Designing a Nanobody Against a Cystatin Domain-Containing Protein, One Trial at a Time

The target is a cystatin domain-containing protein from Actinopteri, the ray-finned fishes.

Target sequence: MLLLFSGLCLCSIVSCQRYTSVPGSPYNISTDNKGVLKAVLHGAYSFNNQTNDAFLFKPSAIEKAERQLVKGFKYILEVDLSRTVCLKKRHKEADLANCKFQPDGLLQQTFHCDFEVWTMPWLRFMKTTYFVCSPSD

Starting nanobody, numbered sequentially along the chain: QVQLQESGGGLVQAGGSLRLSCAASGSVSSADVMGWYRQAPGKQREFVAISQGDLNILAGSVKGRFTISRDNAKNTVYLQMNSLEPEDTAVYYCNVNKNDVRYWGQGTQVTVSA

In silico complex, binder last:
Amino acid sequence: MLLLFSGLCLCSIVSCQRYTSVPGSPYNISTDNKGVLKAVLHGAYSFNNQTNDAFLFKPSAIEKAERQLVKGFKYILEVDLSRTVCLKKRHKEADLANCKFQPDGLLQQTFHCDFEVWTMPWLRFMKTTYFVCSPSD
Amino acid sequence: QVQLQESGGGLVQAGGSLRLSCAASGSVSSADVMGWYRQAPGKQREFVAISQGDLNILAGSVKGRFTISRDNAKNTVYLQMNSLEPEDTAVYYCNVNKNDVRYWGQGTQVTVSA
Repeated sequence: MLLLFSGLCLCSIVSCQRYTSVPGSPYNISTDNKGVLKAVLHGAYSFNNQTNDAFLFKPSAIEKAERQLVKGFKYILEVDLSRTVCLKKRHKEADLANCKFQPDGLLQQTFHCDFEVWTMPWLRFMKTTYFVCSPSD
Repeated sequence: QVQLQESGGGLVQAGGSLRLSCAASGSVSSADVMGWYRQAPGKQREFVAISQGDLNILAGSVKGRFTISRDNAKNTVYLQMNSLEPEDTAVYYCNVNKNDVRYWGQGTQVTVSA
């Protein structure tokens, strides 16, 4: 009885493990997906709004991009942000893509950032729900 | 319909430099994503760099060594590869992503010898 249940439970456990492969688990997504690029820029906007640097920072590298099906999409992003020549007080967020990076020198700075960005496109909603950034050496 | 022509690949010693070019013909605008991917033998194709308008983004594995630039008047994207390492040996593919339709070049071989 226990051996039959243990054998059946092992098969059921293996089958349950397959069925418990989570729908909506994060999966890798191409970095040139337009949703990814939009989320990366939104993360950069959140960084710029929450830091006191005089210049705007812009995405310079994407290390990793994942997407998860939730209510809408959650983007899980590892991104480098690098200082531009554009002063925050003189430029809007929409100008960011046109901002050139600082040249090599004393004003050059890069942060490695982890972002989570949640979007419900049918509501025209996008929010950076989490970010942590550290200076690049 | 987009056609892509790559050039600039070759053999180079470690520490050297190469510059890849990819000219696009057909309906390509600055709003379309152009970029570079690479595939080493026995490995999956991996992202290297993309450009959309003036937004240029690199893969983490090549940051600091590679740069991407784009001449929108010529619909041409460039990959400047400096400080090349043997691990950069791969076929490099140009890509255009236009309205979620992908167009690929034939690829150009880059070989970095120790």

Every structure and every outcome below is computed, not measured, so read each effect on binding as a model's prediction.

1. What happens when two binder positions change together, L58V in CDR2 and R102K in CDR3? In the baseline, which is the starting nanobody, L58 pairs backbone to backbone with target S60 and I62, while R102 hydrogen-bonds to target S30 and forms a salt bridge with target D32. Result: the pair is predicted to be neutral, and the baseline stays. V58 keeps the backbone pairing and also touches target A61. K102 keeps the salt bridge but loses the bond to S30. Probably the retained positive charge opposite D32 matters more than the exact side chain carrying it.

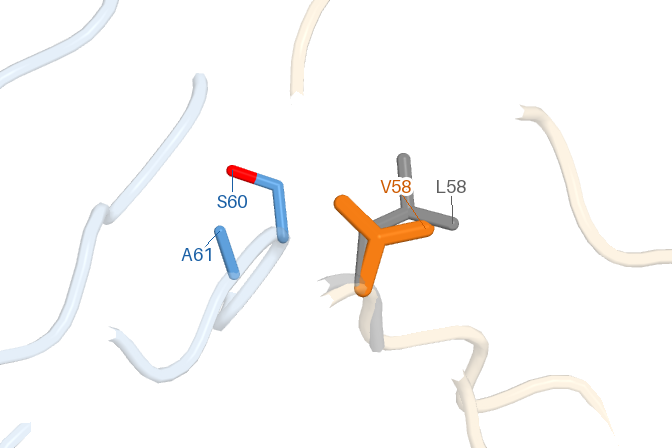
L58V beside target residues S60 and A61, with the old side chain in gray, the new one in orange and the target in blue. Dashes in these pictures mark polar contacts in a single prediction; only those that persist from model to model count as bonds in the text.

2. Can a large aromatic fit at CDR3 position 99? The candidate carries N99W. In the baseline, N99 makes only slight contact with target K34. Result: the substitution is strongly disfavored by the calculation, and the baseline stays. The model finds no reliable placement for W99, so there are no new contacts to read. A plausible reason is size: tryptophan is far bulkier than asparagine.

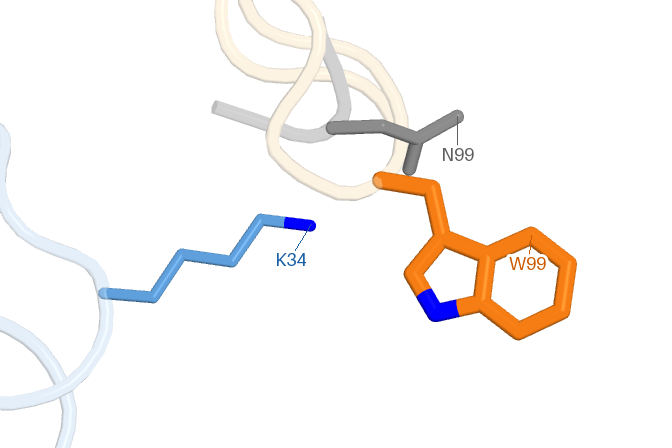
N99W near target residue K34.

3. Does binder position 102 need a full-time positive charge? The candidate carries R102H, replacing the arginine that bonds to target S30 and bridges to target D32. Result: predicted binding is essentially unchanged, and the baseline stays. H102 only grazes target T31 and N33, and the binder's Y37 loses its hydrogen bond to D32. Elsewhere, the backbone of D54 gains a bond to target K58, and G60 pairs with target I62. These gains may offset the losses, though the contacts do not settle it.

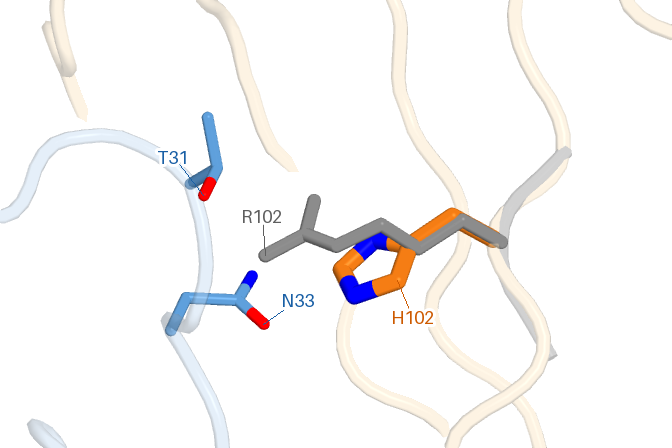
R102H near target residues T31 and N33.

4. What if position 102 becomes polar but uncharged while position 58 gains an aromatic ring? The candidate combines L58Y and R102N. The old L58 pairs through its backbone with target S60 and I62, and R102 holds target S30 and D32. Result: the modelled interaction gets much weaker, and the baseline stays. Neither new residue has a dependable pose. Asparagine cannot supply a positive charge to D32, and tyrosine is bulkier than leucine, but the trial cannot separate the two effects.

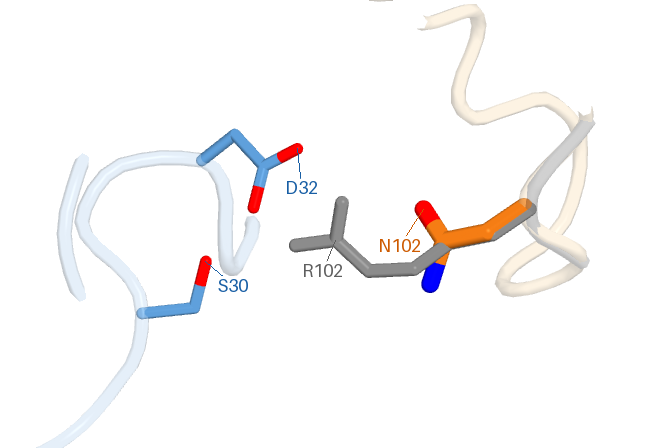
R102N near target residues S30 and D32.

5. Does a longer amide do any better at position 102? This candidate again has L58Y, now with R102Q, against the same baseline contacts: backbone pairing with target S60 and I62 at position 58, and the polar contacts to S30 and D32 at position 102. Result: the pair is predicted to be strongly deleterious, and the baseline stays. Again, the new contacts cannot be read with confidence. Glutamine is also uncharged, so the salt bridge would be lost, but L58Y is present in both failures and may be responsible.

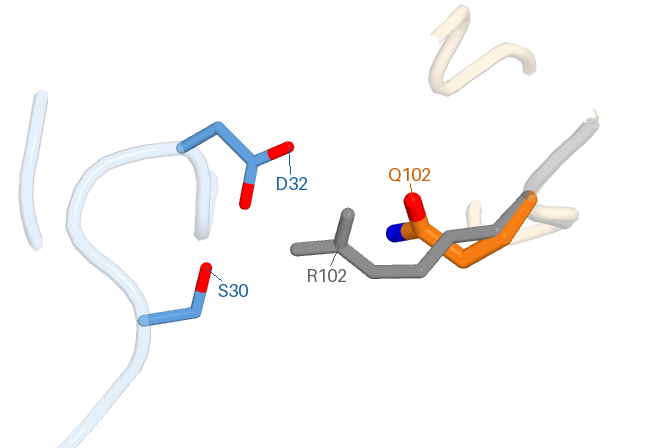
R102Q near target residues S30 and D32.

6. Could a ring at CDR3 position 97 make more of the acidic target residue nearby? The candidate carries N97H. In the baseline, N97 makes only light contact with target D32. Result: the calculation strongly disfavors the substitution, and the baseline stays. H97 has no trustworthy placement. Histidine's larger side chain may simply not fit here, but the contacts do not show why.

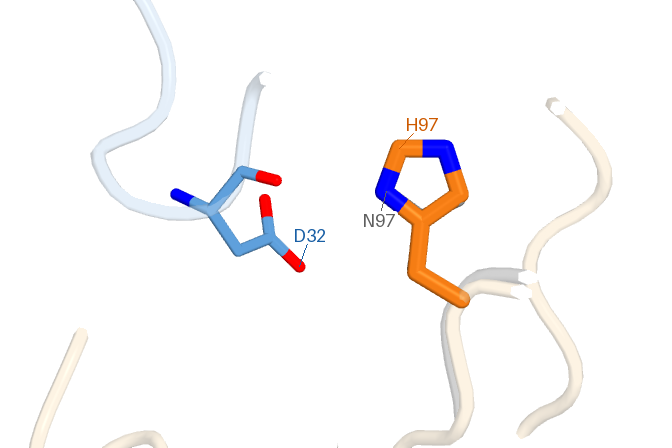
N97H near target residue D32.

7. Can a greasy side chain replace the arginine at position 102? The candidate carries R102I alone, so the outcome belongs to this position. The old residue bonds to target S30 and bridges to target D32. Result: predicted binding is far weaker, and the baseline stays. No confident contacts emerge for I102. The likely reason is chemical: isoleucine has neither the charge nor the polar groups to satisfy D32.

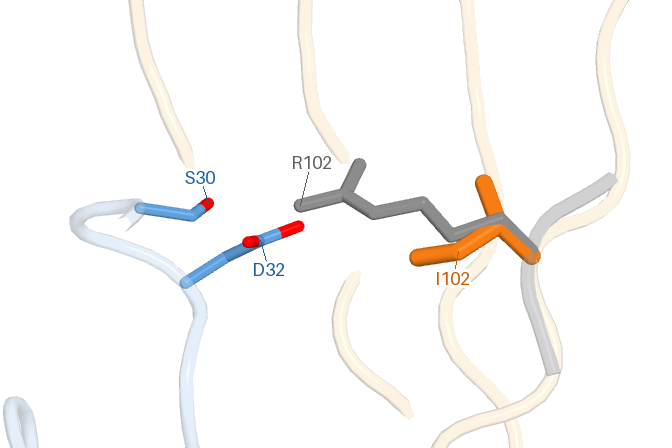
R102I near target residues S30 and D32.

8. How much does side-chain shape matter at CDR2 position 55? The candidate carries L55I, an exchange between two hydrophobic residues of equal size. In the baseline, L55 rests against target L41 and K58. Result: the substitution is predicted to be strongly deleterious, and the baseline stays. The model cannot place I55 reliably. Because size and greasiness are matched, the different branching of isoleucine is the likeliest culprit.

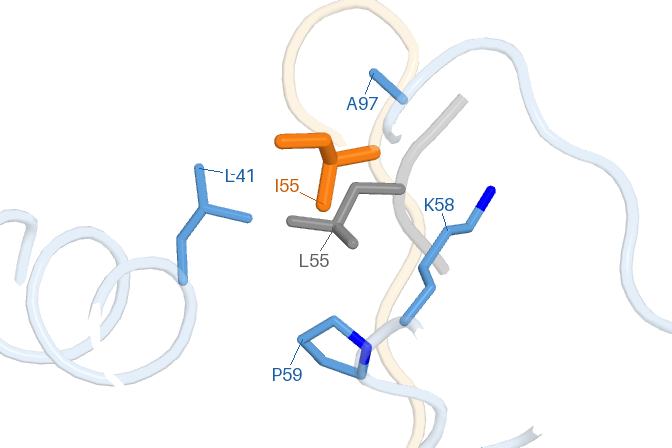
L55I near target residues L41, K58, P59 and A97.

9. What does a tryptophan do at CDR2 position 52? The candidate combines Q52W with R102K. In the baseline, Q52 only brushes target L37, while R102 contacts target S30 and D32. Result: the modelled interaction gets much stronger, and this candidate becomes the baseline. W52 covers target K34 and L37, and K102 keeps its salt bridge to D32. The binder's V33 now also reaches K34 and L37, and the backbone of A31 bonds to K34. Some contacts are lost, including the hydrogen bond from Y37 to D32 and the salt bridge from K63 to target E63. The broad aromatic surface of W52 probably helps, though the trial does not isolate it from R102K.

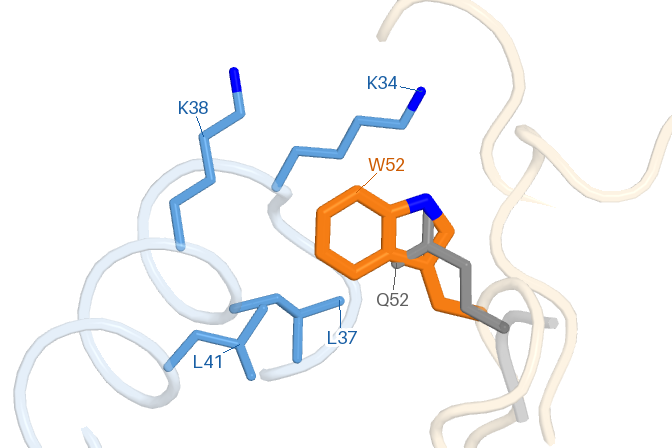
Q52W near target residues K34, L37, K38 and L41.

10. Can the CDR2 stretch facing the target's strand be tuned? The candidate combines I57L and L58N. I57 sits against target P59, A61 and I62, and L58 pairs backbone to backbone with target S60 and I62. Result: the pair is predicted to be beneficial, and it joins the baseline. L57 keeps its neighbors and adds S60, while N58 preserves the backbone pairing. Nearby, the binder's F47 reaches I62, and L55 gains L37 and P59 but gives up K58. The fuller hydrophobic contact may help, but credit cannot be divided between the two substitutions.

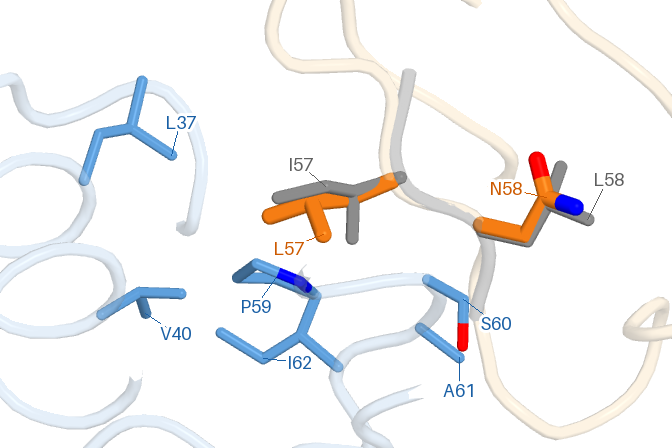
I57L and L58N near target residues L37, V40, P59, S60, A61 and I62.

11. What if CDR2 loses a side chain at position 55 and gains a charge next door? The candidate combines L55G and N56R. L55 now contacts target L37, L41 and P59, while N56 lightly meets target P59 and S60. Result: the calculation strongly disfavors the pair, and the baseline stays. Neither new residue is placed with confidence. Glycine removes all the hydrophobic surface of L55, a likely cost, although N56R may contribute.

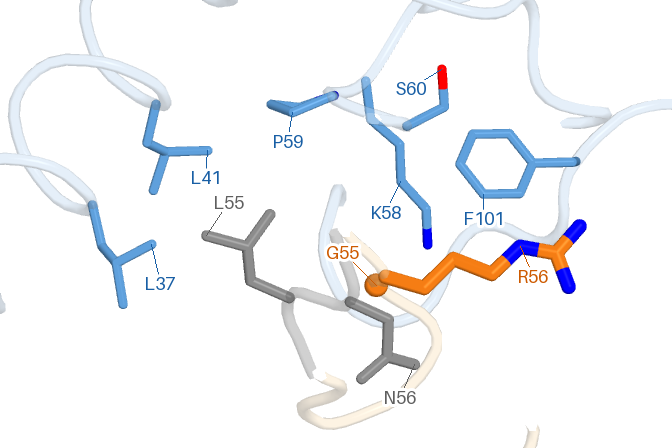
L55G and N56R near target residues L37, L41, K58, P59, S60 and F101.

12. Is the valine at CDR1 position 33 doing useful work? The candidate carries V33A. V33 touches target D32, K34 and L37. Result: predicted binding is weaker, and the baseline stays. A33 keeps only faint contact with D32 and L37 and no longer reaches K34. Alanine's smaller side chain leaves less surface to bury, which fits the loss.

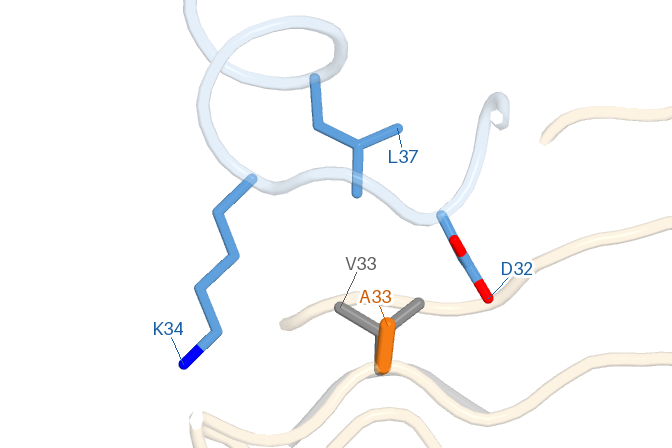
V33A near target residues D32, K34 and L37.

13. What follows when V33A is joined by I50N in CDR2? V33 contacts target D32, K34 and L37, and I50 lies against target T31 and L37. Result: the pair is predicted to be strongly deleterious, a larger penalty than V33A alone, and the baseline stays. The new contacts are too uncertain to interpret. The comparison suggests that I50N adds its own cost, plausibly by putting a polar side chain beside hydrophobic L37.

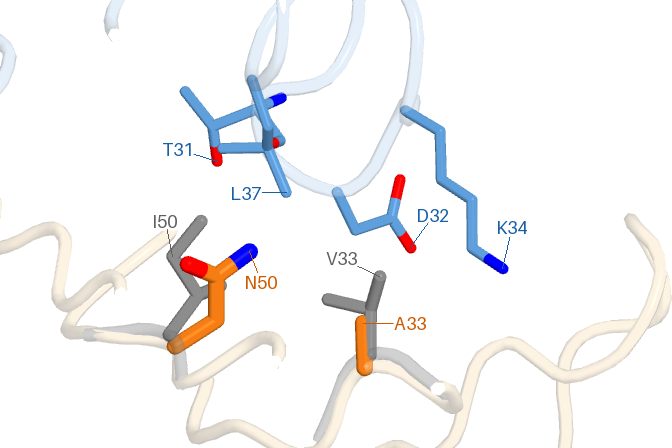
V33A and I50N near target residues T31, D32, K34 and L37.

14. Can CDR2 positions 54 and 55 both turn into small polar residues? The candidate combines D54N and L55S. D54 touches target A97, and L55 covers target L37, L41 and P59. Result: the modelled interaction gets weaker, and the baseline stays. N54 still meets A97, but S55 has only slight contact with L41 and A97. The binder's V33 and W52 also lose contact with K34. The loss of hydrophobic surface at position 55 is the likelier cause, though the pair does not prove it.

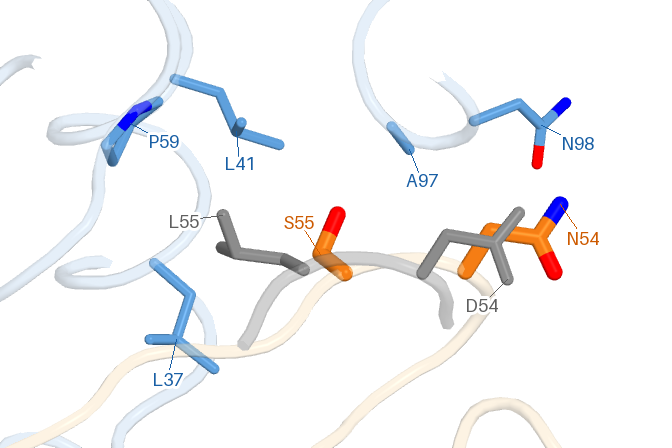
D54N and L55S near target residues L37, L41, P59, A97 and N98.

15. Does position 54 need a side chain at all? The candidate carries D54G, removing the aspartate that rests against target A97. Result: the substitution is favored by the calculation, and it joins the baseline. The backbone of G54 now bonds to target K58, and L55 regains contact with K58. In exchange, W52 loses K34 and L55 loses L37. A charged side chain probably gains little against an alanine, so removing it costs little.

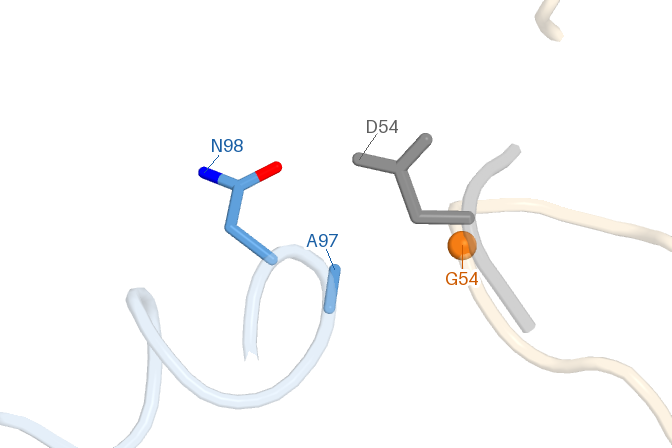
D54G near target residues A97 and N98.

16. Would a small hydrophobic residue improve on that glycine? The candidate carries G54V. G54 offers only its backbone bond to target K58. Result: predicted to be neutral, so the baseline stays. V54 contacts target L41 and A97, but the bond to K58 disappears. New hydrophobic contact and a lost hydrogen bond may roughly cancel.

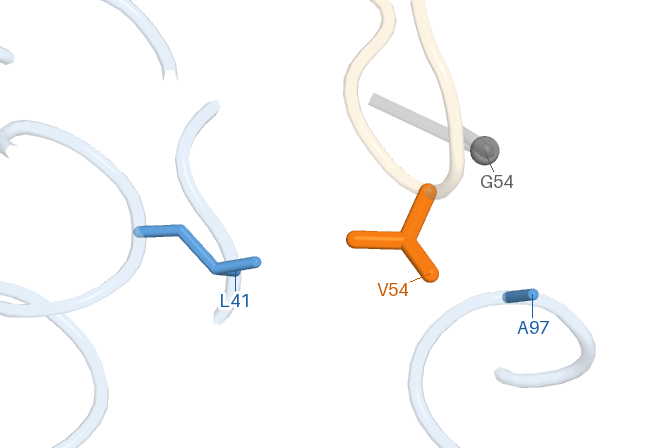
G54V near target residues L41 and A97.

17. Can aromatic rings extend the CDR2 contact? The candidate combines N56F and L57Y. N56 makes slight contact with target P59 and S60, and L57 covers target P59, S60, A61 and I62. Result: predicted binding is much weaker, and the baseline stays. F56 still only skims P59. Y57 reaches L37, V40, P59 and I62, but G54 loses its backbone bond to K58 and F47 loses I62. Bulk may disturb the neighboring contacts, but the contact list alone does not explain so large a drop.

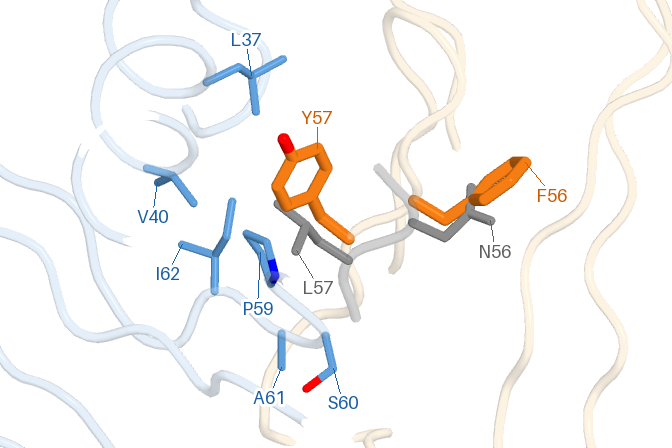
N56F and L57Y near target residues L37, V40, P59, S60, A61 and I62.

18. What if positions 52 and 102 both change character? The candidate combines W52E and K102S. W52 covers target L37 and K38, and K102 bridges to target D32. Result: the pair is strongly disfavored by the calculation, and the baseline stays. Neither residue settles into a dependable pose. The candidate gives up both an aromatic surface and a positive charge, either of which could account for the drop.

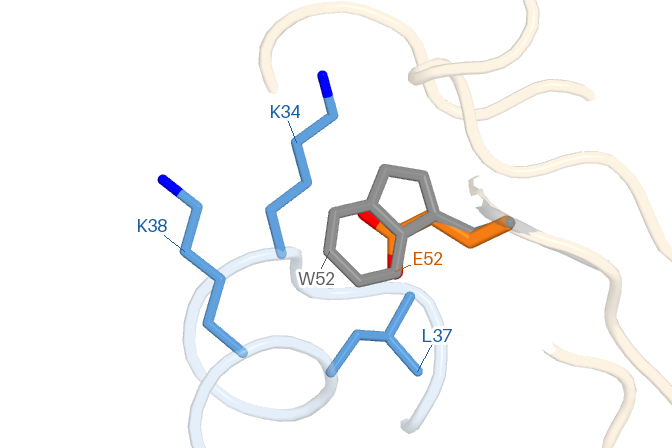
W52E near target residues K34, L37 and K38.

The overall best is therefore the candidate from trial 15, which carries Q52W, D54G, I57L, L58N and R102K. It is predicted to bind far more strongly than the starting nanobody, with a confidently modelled interface.

Final sequence: QVQLQESGGGLVQAGGSLRLSCAASGSVSSADVMGWYRQAPGKQREFVAISWGGLNLNAGSVKGRFTISRDNAKNTVYLQMNSLEPEDTAVYYCNVNKNDVKYWGQGTQVTVSA

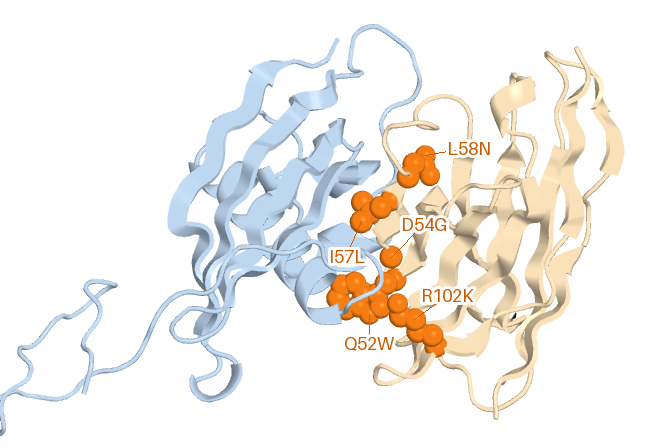
The whole final complex, with the target in pale blue, the binder in pale orange and the substituted side chains as orange spheres.

What does this target want from a binder? The predictions favor a hydrophobic CDR2 set against the target's helix residues L37 and L41 and its strand from K58 to I62. Position 55 wants leucine: isoleucine fails alone, and glycine and serine fail in pairs. Position 57 does well with leucine, while tyrosine there fails alongside N56F. Tryptophan at 52 looks valuable, although it arrived with R102K; that lysine was neutral when paired with L58V, which points toward the tryptophan. Position 50 appears to need a hydrophobic residue, and V33 is preferred over alanine.

At position 102, facing target D32, lysine or arginine is the safest choice. Histidine is tolerated and isoleucine is not; the uncharged polar residues failed only in combinations. Position 54 suits glycine or valine better than aspartate. Position 58 accepts valine or asparagine with its backbone pairing intact, while tyrosine appears only in failed pairs. Finally, the predictions favor keeping N97 and N99 and avoiding the larger rings tried there.